# Editing a nanobody against a DUF4369 domain-containing protein

A phenylalanine on a β-strand, with a methionine and a valine nearby, marked the site on the target, a DUF4369 domain-containing protein from Gammaproteobacteria.

Target sequence: MRHFFIISILFITVTLQAQQGFSIKGNIQNIKPGTLVFLMNGSDGKTIATDTVKNGQFQLKGKVAEPDIFQVGFVGFKEAIDLFMENNAIVIDGDFNSLNNVTIKGSAIEQDYLD

Starting nanobody: EVQLVESGGGLVQTGGSLRLSCTASGSISSLSIVGWYRQVPGTQYELVAGIFNNGVIHYEDSVKGRFTISRDNAKNTLYLQMNSLKPEDTGMYYCAGWLVRRRSYSWGQGTQVTVSS

Here is the predicted structure of the unmutated complex.
């Protein structure tokens, strides 16, 4: 009568959406190929991810324990992108000559924070 | 608040070795990335080798297999062991690192490396 809850337990496999980490895809004009980019926690300075820019593009992946302020930095350059983020997909578009005017998508909290 | 002082540069023949040292006035581990940069006259600074505070190390392609970066946190010192030196390695070498709280780089004064043929 009720002993076929085995099918109902297949809903637990739906929680296979066990959460992904973050992904940050950057598309930055006027940046030199080979520039080393890094993501760090803005509070303690711990490096979370790194990548090398190719064709104006980079990708940073990993996991964060909780939403927080992070910095996307570029080795040898003084400017960094401030980013309030969590474990979700984020896209950054901009120009290396104006890193304080980048467009950040995928973070509703970040949009409110910057504006 | 972190001051960096380089030493160990000099004149060396092709194929020779040098070891550069960079001593920090504060905790060198407080730099999110610390590394060696070089400038050949008339060019911009190039990262030679860097070490992030999570332990990730990066080398410029032209020095891979010849140079080794290391860090001694107890001595607040960054090292660059340079082996199999070539005339193209000639330049002013700077120790530098990113200070998260200041959102800026701290730079040393540089040490000259000259590789003669």
């Amino acid at each position: 009568m009720r002993h076929f809850f085995i099918i109902s337990i297949l809903f637990i496999t739906v929680t296979l959406q066990a959460q992904q980490g973050f992904s940050i895809k950057g598309n930055i004009q006027n940046i030199k190929p080979g520039t080393l980019v890094f993501l760090m926690n803005g509070s303690d300075g711990k490096t979370i991810a790194t990548d090398t820019v190719k064709n104006g593009q980079f990708q940073l992946k990993g996991k964060v324990a909780e939403p927080d302020i992070f910095q996307v930095g570029f080795v040898g350059f003084k400017e960094a992108i401030d980013l309030f983020m969590e474990n979700n997909a984020i896209v950054i578009d901009g120009d290396f000559n104006s890193l304080n005017n980048v467009t950040i998508k995928g973070s509703a909290i970040e949009q409110d924070y910057l504006d | 608040e972190v001051q960096l002082v380089e030493s160990g540069g000099g004149l060396v023949q092709t194929g020779g070795s040098l070891r550069l040292s960079c001593t920090a006035s504060g905790s060198i581990s407080s730099l999110s990335i610390v590394g060696w940069y070089r400038q050949v006259p008339g060019t911009q600074y190039e990262l030679v080798a860097g070490i992030f505070n999570n332990g990730v190390i990066h080398y410029e392609d032209s020095v891979k297999g010849r140079f080794t970066i290391s860090r001694d946190n107890a001595k607040n010192t960054l090292y660059l062991q340079m082996n199999s030196l070539k005339p193209e390695d000639t330049g002013m070498y700077y120790c530098a690192g990113w200070l998260v709280r200041r959102r800026s780089y701290s730079w040393g004064q540089g040490t000259q490396v000259t590789v003669s043929s």

That phenylalanine, target F38, formed a hydrophobic patch with L36, M40 and V75, bordered by loops at G42–T47 and V75–K78. The nanobody met this surface with all three CDRs and with framework residues Y37 and L47. Numbering is sequential along each chain and follows no antibody scheme.

All structures and outcomes here were predicted by computation, and none was measured. Each variant was made from, and compared with, the parent sequence, meaning the best design up to that point.

## Variant 1: H58N

H58N, in CDR2, left the modelled interface about the same. Histidine had rested against target L36, and asparagine did too, suggesting that this contact did not require a ring. The edit was not kept.

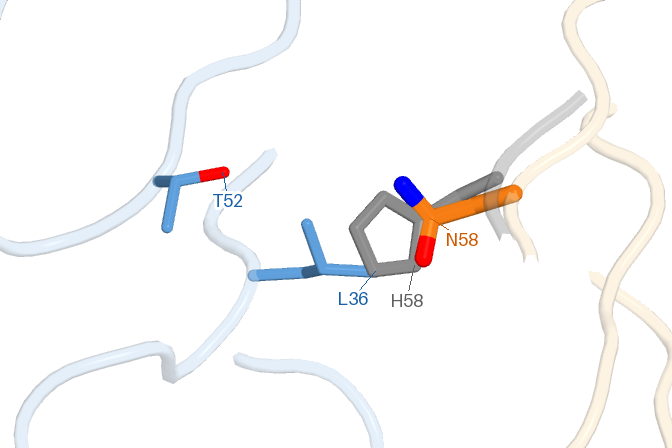
H58N near target L36 and T52, with the old side chain in gray, the new one in orange and target residues in blue. Each close-up shows one of several predicted models, with close polar atoms joined by dashes; the discussion ignores those that don't recur across predictions.

## Variant 2: N53V

With N53V in CDR2, the modelled interface deteriorated sharply. N53 had hydrogen-bonded to the backbone of target G45 and T47 and to the T47 side chain. The variant could not be placed reliably on the target, plausibly because valine has no polar side-chain group to offer that loop. N53 stayed.

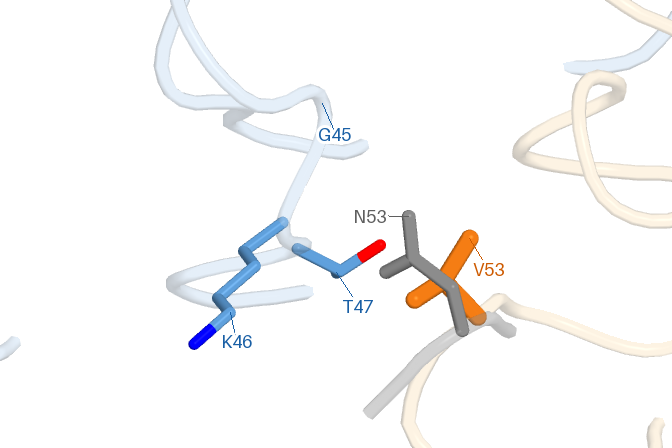
N53V beside target G45, K46 and T47.

## Variant 3: N53Q

N53Q also made the modelled interface deteriorate greatly, and was dropped. Glutamine retained the amide, yet no dependable bound arrangement emerged. Its extra methylene may have carried the amide past the spot where asparagine bonded to target G45 and T47, so polarity alone seemed insufficient.

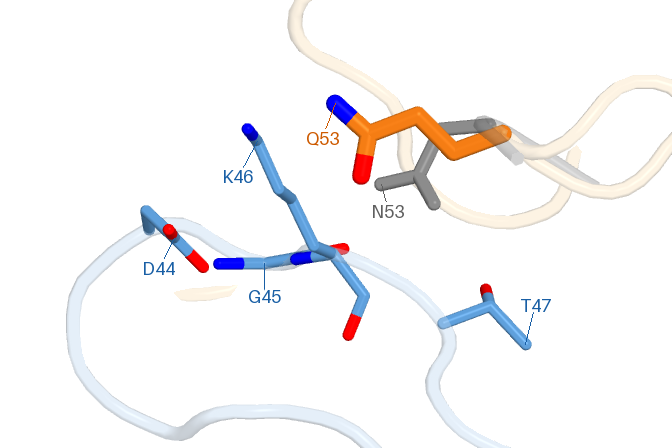
N53Q with the target loop from D44 to T47.

## Variant 4: Y105F

The modelled interface deteriorated with Y105F in CDR3. Phenylalanine preserved tyrosine's packing against target V75, G76 and F77 but lost the hydrogen bond to the G76 backbone. Binder V100 also lost contact with target G42. The hydroxyl therefore appeared useful, and Y105 remained.

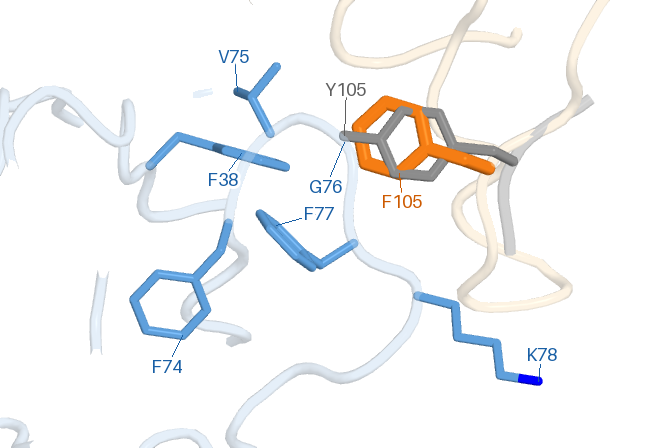
Y105F with target F38 and the stretch from F74 to K78.

## Variant 5: N54Y

N54Y, in CDR2, caused a large deterioration of the modelled interface and was discarded. Asparagine had lain against target T47, whereas the tyrosine variant had no trustworthy placement. A bulky ring may have crowded the loop that the neighbouring binder N53 bonded to.

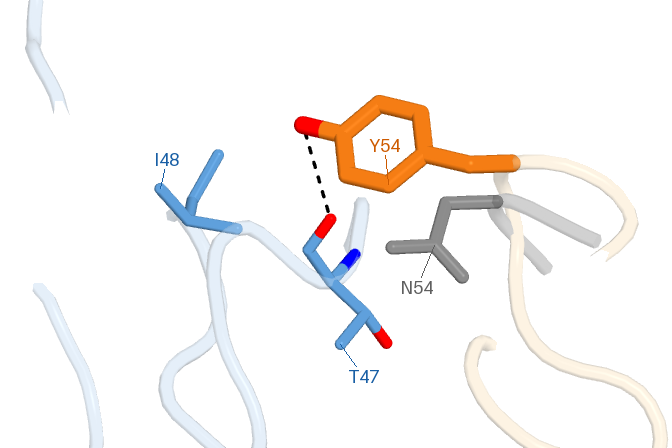
N54Y next to target T47 and I48.

## Variant 6: V56Y

After V56Y in CDR2, the modelled interface deteriorated. Valine had only grazed target T50, and tyrosine packed against it. Elsewhere, binder S32 and I33 picked up target M40, while I33 lost V75. That rearrangement may have cost more than the added packing gave. V56 was retained.

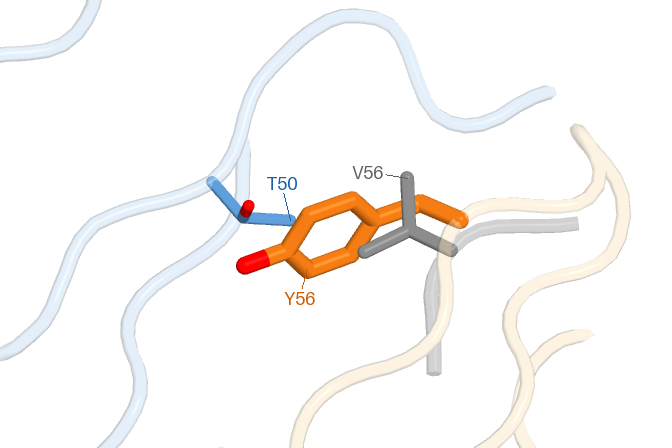
V56Y alongside target T50.

## Variant 7: S32Q

S32Q, in CDR1, made little difference to the modelled interface. Serine had used its backbone to hydrogen-bond to target T47. Glutamine packed against target F38 and M40 and bonded to T47 and the G45 backbone, but binder I33 lost F38 and binder V100 lost G42. Gains and losses seemed to cancel, and the parent sequence stood.

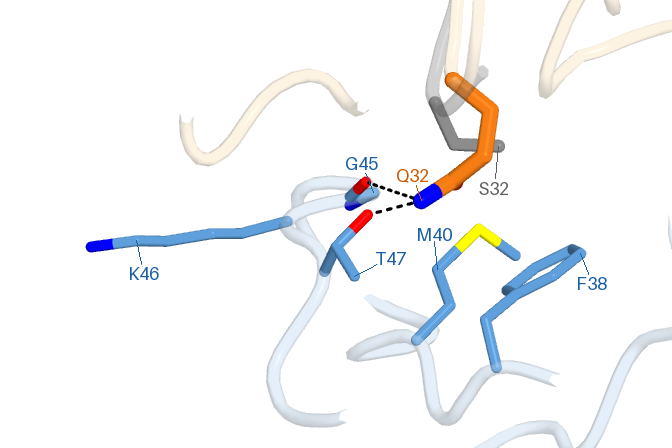
S32Q among target F38, M40, G45, K46 and T47.

## Variant 8: Y105R

The modelled interface deteriorated severely with Y105R, which was rejected. No reliable complex was predicted. A flexible, charged side chain was probably a poor substitute for a ring that had lain along target V75–F77 and bonded to the G76 backbone.

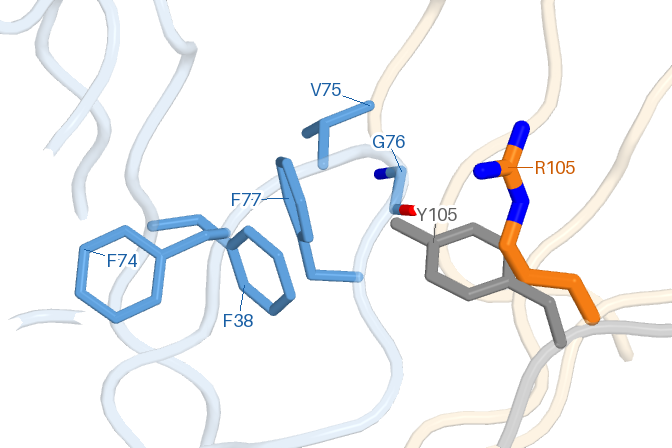
Y105R with target F38 and F74 through F77.

## Variant 9: S32Y

S32Y brought a steep deterioration in the modelled interface. Serine had sat close enough to target T47 for a backbone hydrogen bond, and with tyrosine the binding geometry became uncertain. Since flexible glutamine had been tolerated, the rigid ring may have been hard to accommodate. S32 stayed.

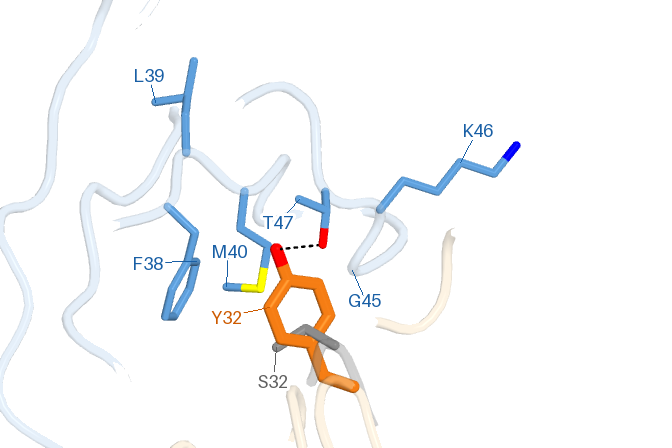
S32Y with target F38–M40 and G45–T47.

## Variant 10: I33V

With I33V in CDR1, the modelled interface held steady. Valine kept isoleucine's contacts with target F38 and V75, and binder Y37 gained a hydrogen bond to the target G76 backbone. Either branched hydrophobic residue appeared adequate for this patch, and the edit was not carried forward.

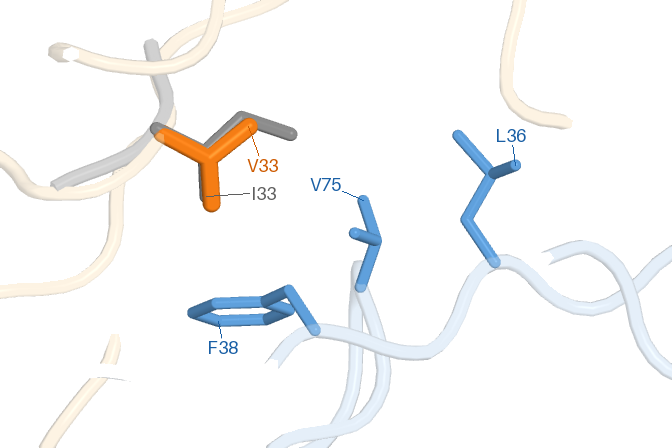
I33V facing target L36, F38 and V75.

## Variant 11: W98D

W98D, in CDR3, left the modelled interface roughly level with that of the parent sequence. Tryptophan had covered target F38, M40, K78 and A80, while aspartate instead bonded to the G76 backbone. Binder S32 and V100 gained contact with F38, and binder R101 with M40. Meanwhile, binder I33 lost F38 and binder Y37 lost V75 and G76. Neighbours may have compensated for the missing ring. W98 was kept.

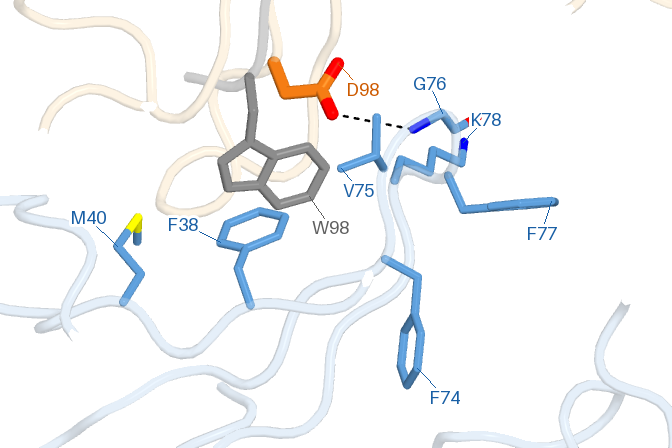
W98D with target F38, M40 and F74 through K78.

## Variant 12: F52M

Under F52M in CDR2, the modelled interface deteriorated. Phenylalanine had spanned target L36, F38, T47, T50 and V75, and the methionine variant did not settle convincingly on the target. Methionine is hydrophobic too, so the ring's broad, flat shape probably mattered. The edit was set aside.

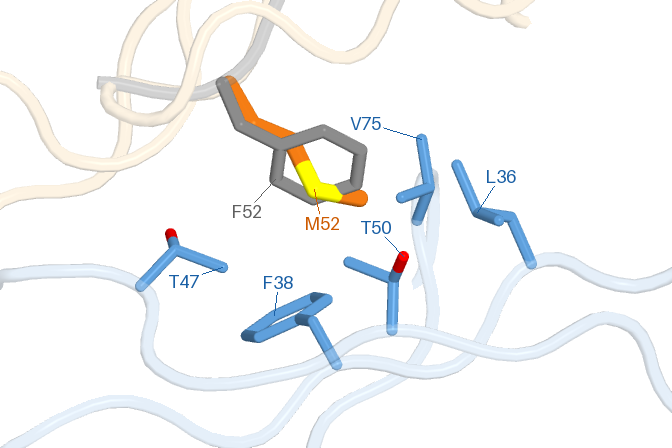
F52M amid target L36, F38, T47, T50 and V75.

## Variant 13: F52N

F52N made the modelled interface deteriorate heavily. Again, the predicted complex was too uncertain to read contacts from. Asparagine gave up hydrophobicity as well as the ring, which could explain a larger penalty than methionine's beside target L36, F38 and V75. F52 remained.

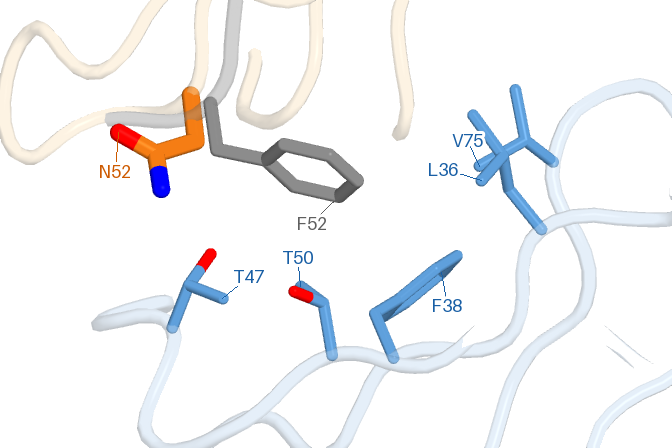
F52N with target L36, F38, T47, T50 and V75.

## Variant 14: R103H

The modelled interface was essentially unchanged in quality by R103H in CDR3. Arginine had formed a salt bridge with target D82 and a hydrogen bond to the A80 backbone. Histidine instead packed against and bonded to target Q71, perhaps making up for them. Binder I33 lost target F38 and binder V100 lost G42. The edit was not adopted.

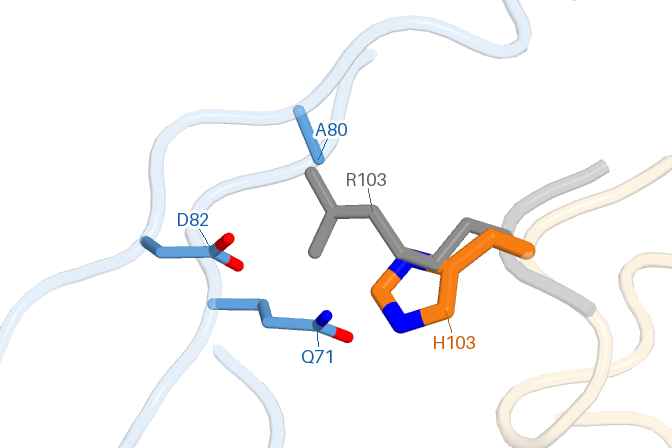
R103H near target Q71, A80 and D82.

## Variant 15: N53S

With N53S, the modelled interface improved. Serine kept asparagine's hydrogen bonds to the target G45 and T47 backbone and to the T47 side chain. Binder S32 gained packing against G45 and a bond to its backbone, and the backbone of binder V100 bonded to target Q71, although binder F52 lost target L36.

A shorter polar side chain may have let the nanobody sit closer to the loop, a reading consistent with the results for nonpolar valine and longer glutamine. N53S entered the parent sequence.

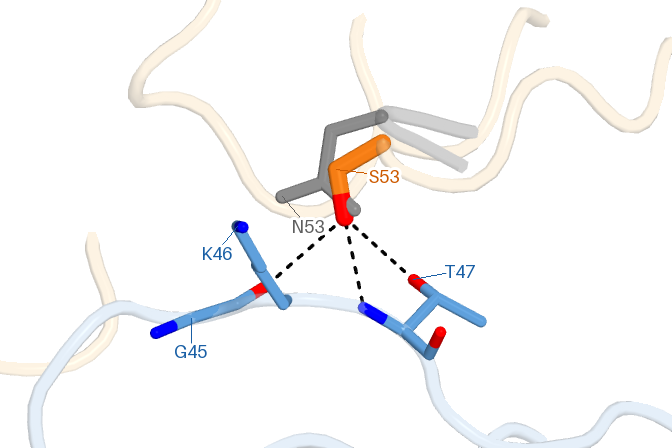
N53S beside target G45, K46 and T47.

## Variant 16: S32K

On the N53S background, S32K caused the modelled interface to deteriorate sharply. Serine had by then engaged both target G45 and T47, and the lysine variant yielded no credible bound geometry. Length alone seemed an unlikely cause given the glutamine result, though that came from the earlier parent sequence. Burying a charge near target F38 and M40 may have been costly. S32 was retained.

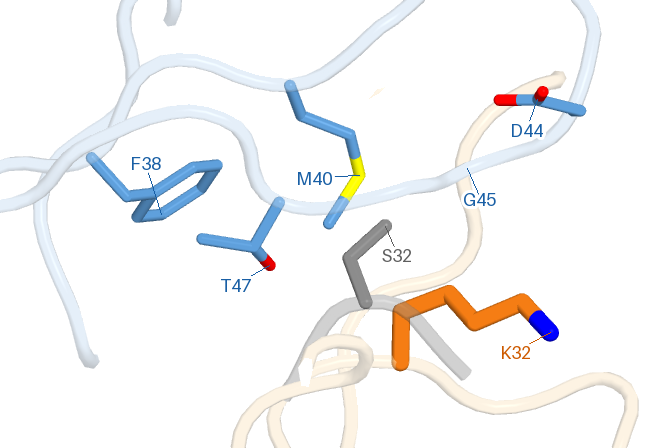
S32K among target F38, M40, D44, G45 and T47.

## Variant 17: L31F

L31F, in CDR1, improved the modelled interface greatly. Neither leucine nor phenylalanine touched the target consistently. Binder W98 regained the packing against target F38 seen in the starting design, and binder S32 stopped packing against G45. These small shifts did not explain so large a gain, though an indirect effect on loop shape was possible. L31F joined N53S in the parent sequence.

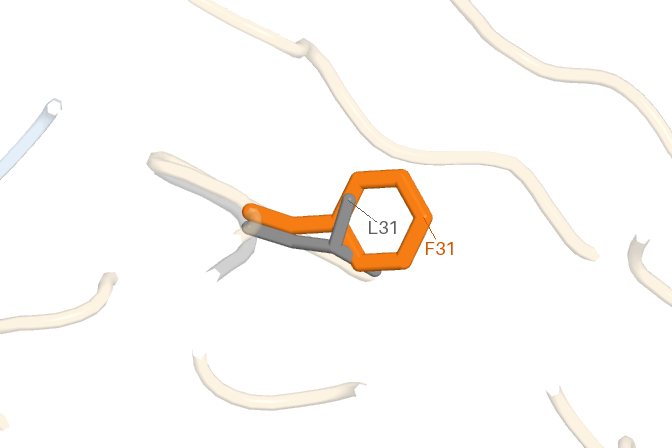
L31F, with no target residue close enough to be drawn.

## Variant 18: R103E

A large deterioration of the modelled interface followed R103E. Arginine's salt bridge to target D82 and bond to the A80 backbone disappeared. Glutamate bonded to target Q71 but put a negative charge close to D82. Binder W98 and V100 lost their own bonds to Q71, and W98 lost its packing against A80. Because histidine had been tolerated earlier without the salt bridge, repulsion and disturbed neighbours seemed the likelier causes. R103 stayed.

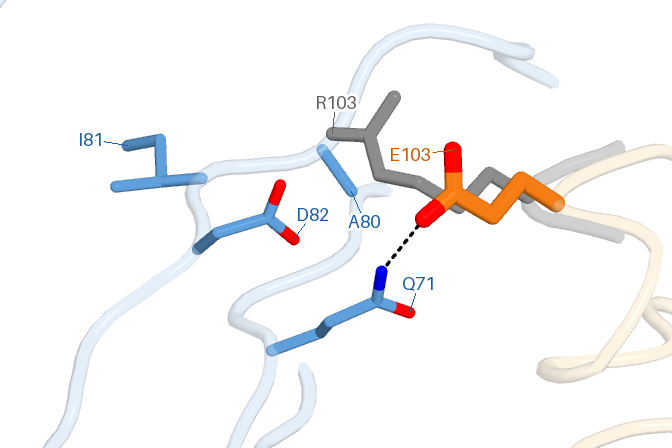
R103E with target Q71, A80, I81 and D82.

## Final design: L31F+N53S

The best design overall carried L31F+N53S. Its modelled interface was much improved over the start and was predicted with confidence.

Final nanobody: EVQLVESGGGLVQTGGSLRLSCTASGSISSFSIVGWYRQVPGTQYELVAGIFSNGVIHYEDSVKGRFTISRDNAKNTLYLQMNSLKPEDTGMYYCAGWLVRRRSYSWGQGTQVTVSS

Binder S32, I33, F52 and W98 surrounded target F38. The framework took part as well: binder Y37 and L47 lay against target V75, binder Q44 touched target F77, and binder E46 formed a salt bridge with target K32.

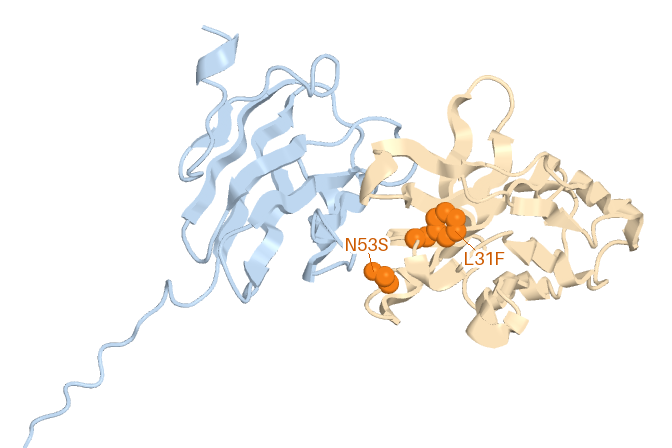
The whole final complex, with the target in pale blue, the binder in pale orange and the side chains changed by L31F+N53S as orange spheres.

## What this target wants from a binder

The predictions favored small polar side chains against the target G45–T47 loop. Serine did best at binder position 53, where valine and glutamine were strongly disfavored. Position 32 accepted serine or glutamine but not tyrosine or lysine, and position 54 fared far better with asparagine than with tyrosine.

Over the hydrophobic patch, they favored phenylalanine at binder position 52 and either isoleucine or valine at 33. At 105 they preferred tyrosine, which supplied both a ring for packing and a hydrogen bond to target G76. Near target D82, binder position 103 could hold arginine or histidine, while a negative charge was the thing to avoid.

Visible contacts were an incomplete guide to predicted binding. Binder W98 and H58 each tolerated the replacement tried, and added packing from tyrosine at 56 came with a poorer result. The largest predicted gain came from phenylalanine at 31, which made no lasting contact with the target.